Target, an HNH nuclease domain-containing protein: MEALRKKADDLFFEACRKKYGERCLICGRLYDKAHHFFCKGMFQHLRYDLDNGVNLCMTHHSMIHQTGEKKVVENQIIEIRGKDWFNDLRRRANNMPHSFKSKKWYQDNITRLKEYIYEKNQEEKN

Starting nanobody, numbered sequentially along the chain: QVQLVESGGGLVQAGGSLRLSCAASRSDLRLYYVGWYRQAPGKQRELVADINLFGTTNYADSVKGRFTIARDNAKNTAYLQMNSLKPEDTAVYYCNALVYIGGRLDLWGQGTQVTVSS

All structures and effects on binding described here were computed rather than measured, and reflect how a structure prediction model judged the interface.

## Variant 1

The first variant combined p.Tyr32Asn, p.Phe54Arg and p.Asn96Asp. In the starting nanobody, the initial parent sequence, Tyr32 lay against target Leu25 and Ile80, Phe54 covered target Gln76, Glu79 and Ile80, and Asn96 hydrogen-bonded to target Arg23.

The edits seemed to diminish predicted affinity sharply. No reliable binding pose emerged, so new contacts could not be assigned. Placing a charge beside the target's nonpolar Ile80 may have contributed.

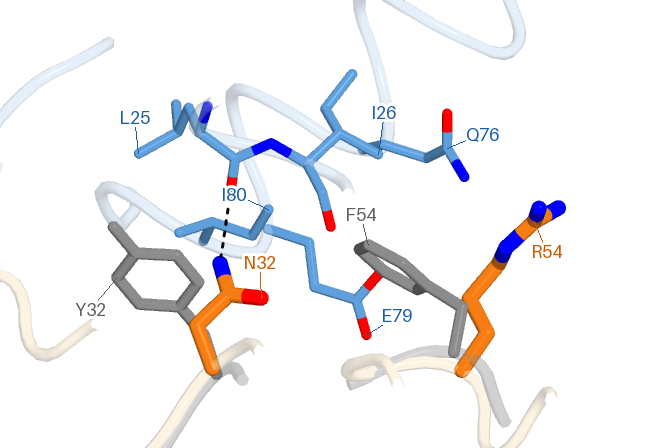
Edits p.Phe54Arg and p.Tyr32Asn near target Leu25, Glu79 and Ile80, with old side chains gray, new ones orange and target residues blue. These views use one predicted model apiece and draw its polar contacts as dashes; a bond that most other predictions lack is treated as absent in the text.

## Variant 2

The edits p.Tyr32Ser, p.Asp50Glu and p.Leu98Asn altered the ring beside target Leu25 and Ile80, a salt bridge to target Arg29, and a leucine resting against target Arg23.

When they were introduced, the modelled complex was far weaker, and its geometry was uncertain. Glutamate kept the charge but lengthened the reach, while the other edits plausibly gave up nonpolar packing.

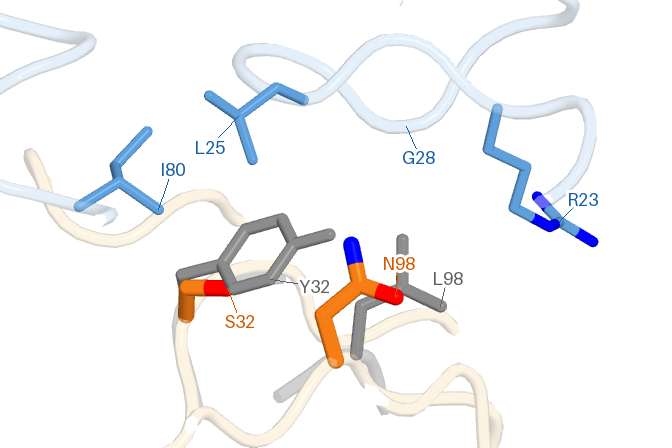
Edits p.Tyr32Ser and p.Leu98Asn near target Arg23, Leu25 and Ile80.

## Variant 3

Here p.Phe54Asn accompanied p.Tyr100Trp. Phe54 in CDR2 had covered the target helix at Gln76, Glu79 and Ile80, while Tyr100 in CDR3 had touched target Tyr20 and Arg81.

The predicted affinity trailed far behind that of the parent sequence. Asn54 only grazed target Gln76, and hydrogen bonds to target Ile26 and Lys19 disappeared elsewhere. Trp100, however, added packing with target Leu25 and Ile80 and a hydrogen bond to the Arg81 backbone. Losing the phenyl ring probably outweighed these gains.

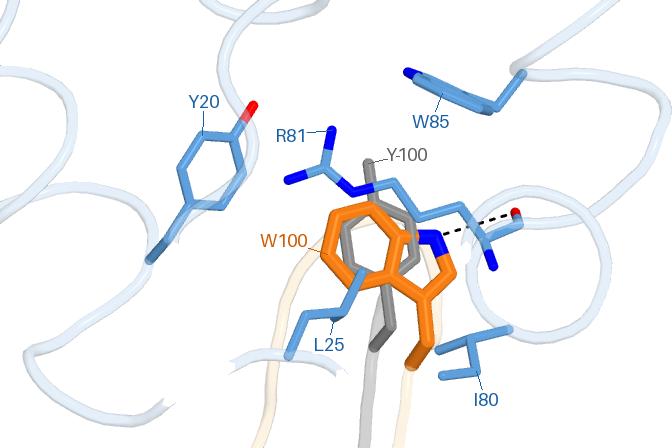
Edit p.Tyr100Trp among target Tyr20, Leu25, Ile80 and Arg81.

## Variant 4

The pair p.Asn96Tyr and p.Tyr100Asp replaced a hydrogen-bond partner of target Arg23 and the ring against target Tyr20 and Arg81.

These edits appeared to reduce computed affinity greatly, leaving no dependable pose. Tyrosine may have crowded position 96, and aspartate offered little of an aromatic ring's packing surface.

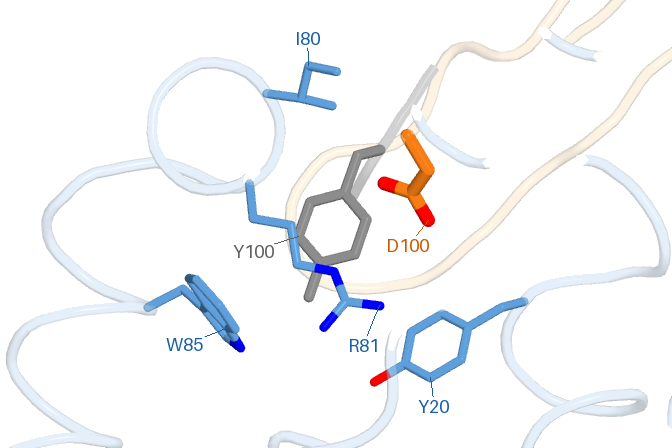
Edit p.Tyr100Asp near target Tyr20, Ile80 and Arg81.

## Variant 5

The edit p.Phe54His changed the ring on the target helix, and p.Gly102Trp enlarged a residue whose backbone hydrogen-bonded to target Lys19.

With both present, the predicted complex was much weaker, and the nanobody could not be placed with confidence. Histidine may have been too polar, or tryptophan may have restricted the CDR3 backbone.

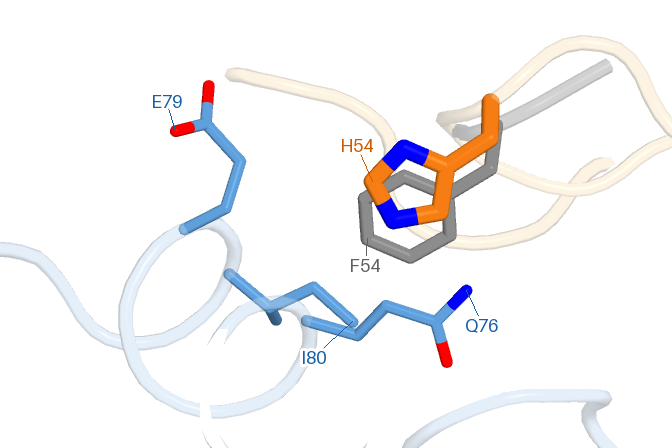
Edit p.Phe54His, overlaid on the parent pose, near target Gln76, Glu79 and Ile80.

## Variant 6

In CDR1, p.Tyr32Ile and p.Tyr33Asp replaced adjacent rings. Tyr32 had touched target Leu25 and Ile80; Tyr33 had hydrogen-bonded to target Arg23 and lain against Arg23, Cys27 and Gly28.

The expected affinity fell far below that of the parent sequence. No trustworthy pose was found, but a short carboxylate was probably a poor substitute for a ring covering the target loop.

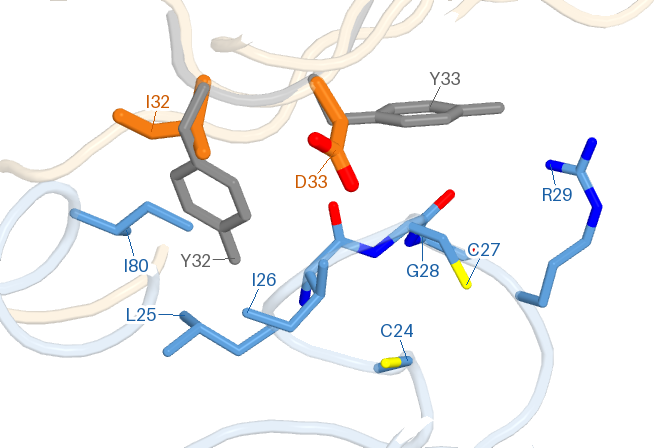
Edits p.Tyr33Asp and p.Tyr32Ile, overlaid on the parent pose, near target Leu25, Cys27, Gly28 and Ile80.

## Variant 7

This variant carried p.Phe54Leu, p.Tyr100Asp and p.Gly102Thr. The old residues had met the target at Gln76, Glu79 and Ile80, at Tyr20 and Arg81, and at Lys19, respectively.

The combination seemed to diminish predicted affinity severely, and its contacts were unresolved. Leucine preserved hydrophobicity but not a flat face, and losing both aromatic rings may have removed too much packing.

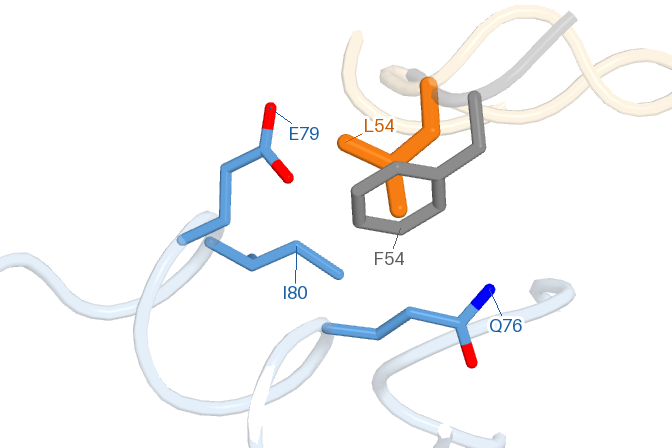
Edit p.Phe54Leu beside target Gln76, Glu79 and Ile80.

## Variant 8

The edits p.Tyr33Gln and p.Asn96Arg changed hydrogen-bond partners of target Arg23, while p.Phe54Ser shortened the side chain on the target helix.

Once these were introduced, the modelled complex was far weaker and had no settled arrangement. Likely causes included the missing rings and repulsion between binder Arg96 and target Arg23.

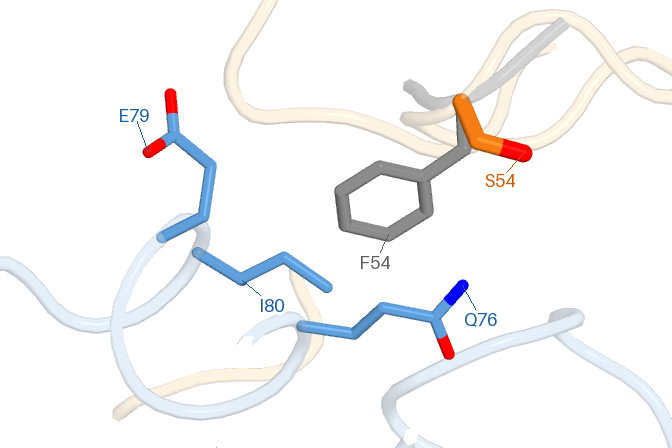
Edit p.Phe54Ser, overlaid on the parent pose, near target Gln76, Glu79 and Ile80.

## Variant 9

Next, p.Tyr33Glu replaced the ring along target Arg23, Cys27 and Gly28, and p.Tyr100Phe removed the hydroxyl from the ring against target Tyr20 and Arg81.

The computed affinity trailed that of the parent sequence by a wide margin, with no reliable pose. Glutamate was the more drastic chemical change and thus the likelier cause, although neither edit was tested alone.

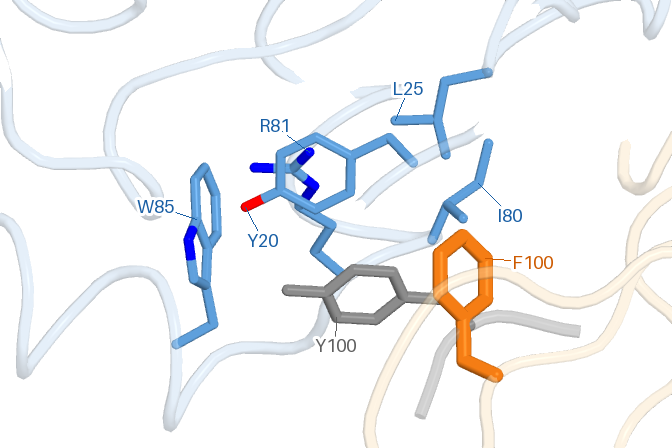
Edit p.Tyr100Phe, overlaid on the parent pose, near target Tyr20 and Arg81.

## Variant 10

The edit p.Tyr33Thr, at the same target loop, was paired with p.Leu53Phe. Leu53 had only brushed target Glu79 and Ile80.

The pair appeared to lower predicted affinity steeply, and no clear binding mode remained. Threonine probably lacked tyrosine's reach, and Phe53 may have crowded its neighbour Phe54.

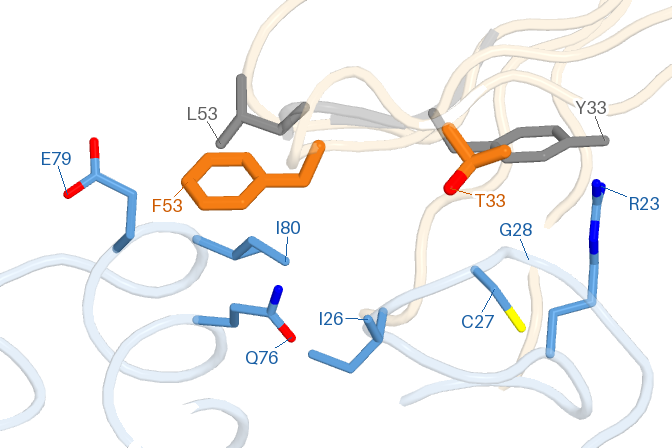
Edits p.Tyr33Thr and p.Leu53Phe, overlaid on the parent pose, near target Arg23, Cys27, Glu79 and Ile80.

## Variant 11

Here p.Asp50Phe replaced the salt-bridge partner of target Arg29, and p.Tyr100Phe again altered the ring against target Tyr20 and Arg81.

With these edits, the predicted complex was much weaker and its contacts could not be read. Losing the charge opposite Arg29 was a plausible cause, though a cost from Phe100 could not be excluded.

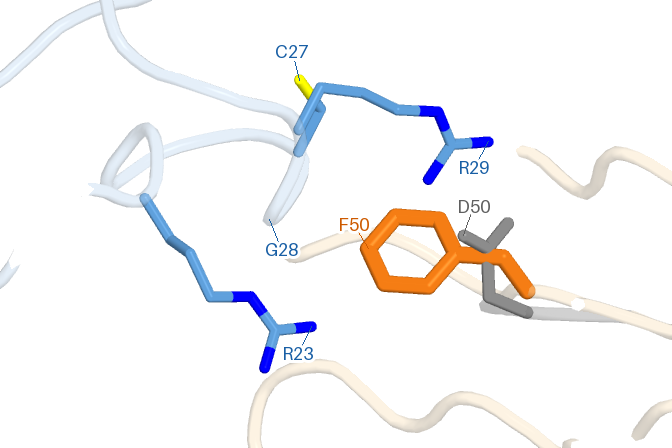
Edit p.Asp50Phe, overlaid on the parent pose, near target Arg23 and Arg29.

## Variant 12

Within CDR3, p.Leu98Phe, p.Tyr100His and p.Gly102Tyr changed residues that had touched target Arg23, Tyr20 and Arg81, and Lys19, respectively.

The expected affinity was far lower than that of the parent sequence, and the pose was uncertain. Added bulk at 98 and 102 may have distorted the loop, while histidine offered a smaller, more polar ring.

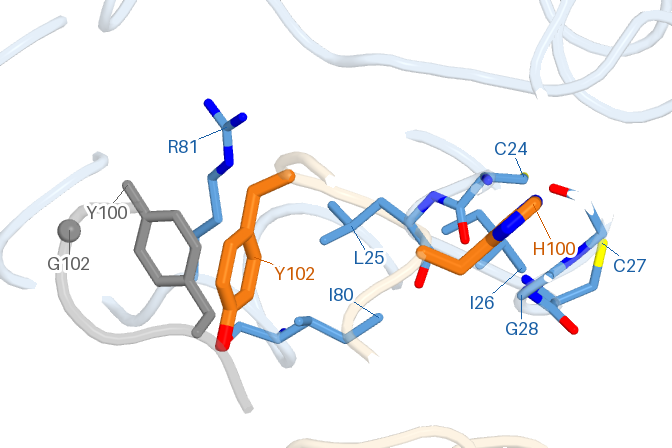
Edits p.Tyr100His and p.Gly102Tyr, overlaid on the parent pose, with target Leu25, Ile80 and Arg81.

## Variant 13

The edit p.Tyr100Trp, beside target Tyr20 and Arg81, was combined with p.Arg104Gly. Arg104 had lain against target Tyr20 and Gly21 and hydrogen-bonded to the backbones of Lys19 and Tyr20.

Together they seemed to enhance predicted affinity, and this variant became the parent sequence. Trp100 retained the old packing and gained a hydrogen bond to the target Arg81 backbone, presumably through its indole NH. Gly104 kept only the backbone bond to target Lys19, which required no side chain. Binder Leu53 gained packing with target Ile80, while Tyr33 lost its packing with target Arg23. The indole may have driven the gain, but its effect was not separated from that of removing arginine.

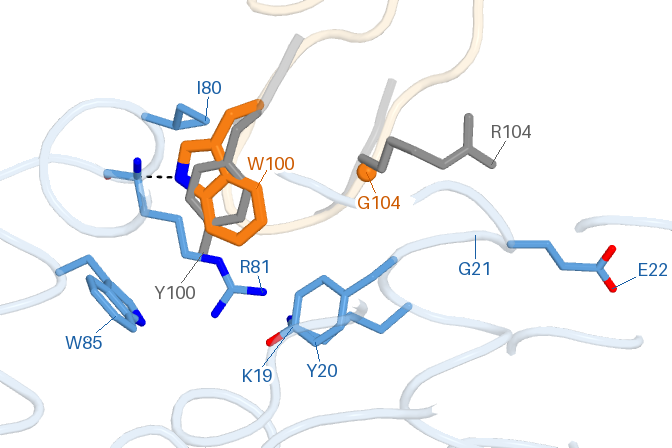
Edits p.Tyr100Trp and p.Arg104Gly near target Lys19, Tyr20, Gly21 and Arg81.

## Variant 14

The new parent sequence received p.Tyr32Asn, p.Val99Ile and p.Ile101Thr. Tyr32 had touched target Leu25 and Ile80, whereas Val99 and Ile101 had made no lasting target contact.

When these were introduced, the modelled complex was tighter, and all three were carried forward. Asn32 touched only target Ile80, and Ile99 and Thr101 still lacked stable contacts. Elsewhere, Trp100 reached target Leu25, Phe54 reached target Ile26, and Arg30 hydrogen-bonded to the target Ile80 backbone. Leu53's packing and Gly102's bond to target Lys19 were lost.

A smaller residue 32 may have let its neighbours settle closer, or the edits flanking Trp100 may have repositioned it. The same p.Tyr32Asn had appeared in variant 1, showing that a poor combination need not condemn each member.

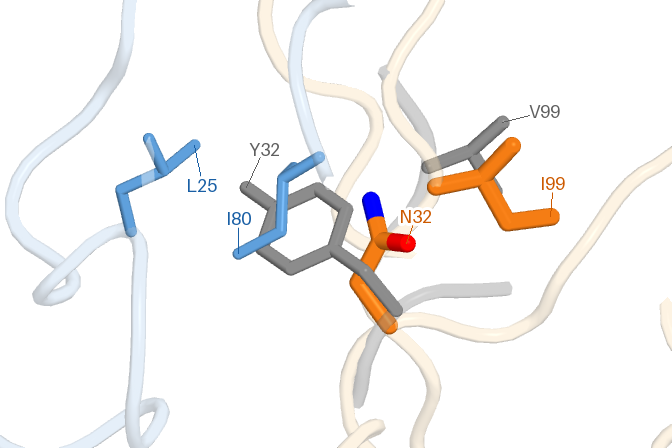
Edits p.Tyr32Asn and p.Val99Ile with target Leu25 and Ile80.

## Variant 15

The edits were p.Asn32Gln, p.Gly102Ile and p.Gly104Phe. Asn32 had rested on target Ile80, Gly102 had skimmed target Lys19 and Tyr20, and Gly104 had shared a backbone hydrogen bond with Lys19.

The predicted affinity trailed that of the parent sequence, which was retained. Gln32 bonded to the target Ile80 backbone, while binder Arg30 lost its bond there, along with its salt bridge and hydrogen bond to target Glu79. Phe104 lay against target Tyr20 and Gly21 but lost the Lys19 bond, and Ile102 made no steady contact. Glutamine may have displaced Arg30, and the new packing, including binder Asn58 against target Arg29, apparently did not compensate.

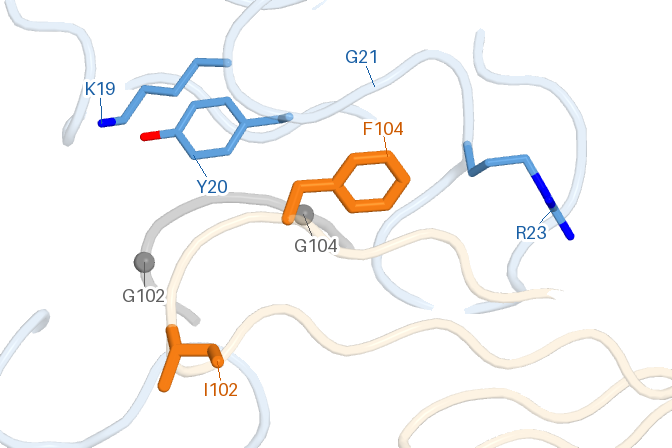
Edits p.Gly104Phe and p.Gly102Ile near target Lys19, Tyr20 and Gly21.

## What the predictions favored

The best design was variant 14, carrying p.Tyr32Asn, p.Val99Ile, p.Tyr100Trp, p.Ile101Thr and p.Arg104Gly, and its interface was confidently predicted: QVQLVESGGGLVQAGGSLRLSCAASRSDLRLNYVGWYRQAPGKQRELVADINLFGTTNYADSVKGRFTIARDNAKNTAYLQMNSLKPEDTAVYYCNALIWTGGGLDLWGQGTQVTVSS

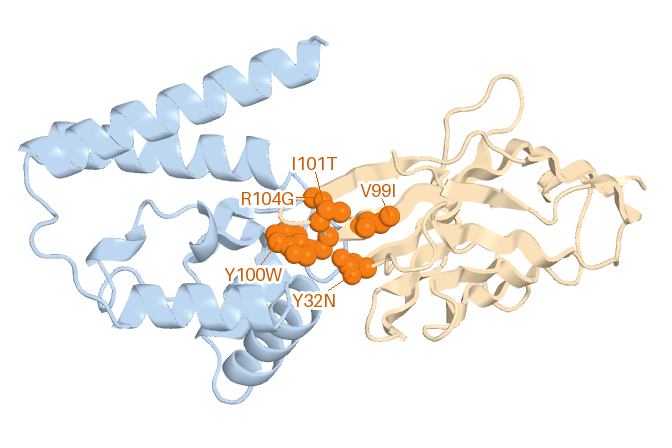
The final complex, with the target pale blue, the binder pale orange and side chains that differ from the start as orange spheres.

The predictions favored aromatic binder residues, Phe54 and Trp100, around target Ile80 and the neighbouring Leu25 and Ile26, with Tyr33 covering target Cys27 and Gly28. Complementary charges accompanied this packing: binder Arg30 met target Glu79, Asp50 met target Arg29, and Asp106 met target Arg23, supported by binder Asn96 and Leu98. Binder Asn52 and Gly104 hydrogen-bonded to the target backbone, and a compact Asn32 sufficed beside target Ile80.

The predictions disfavored every combination that replaced binder Tyr33, Asp50, Phe54, Asn96, Leu98 or Gly102, or that put aspartate, histidine or phenylalanine at position 100. Because edits always came in groups, these preferences remained inferences. They pointed toward keeping the central rings and salt bridges, and avoiding added bulk at positions 102 and 104.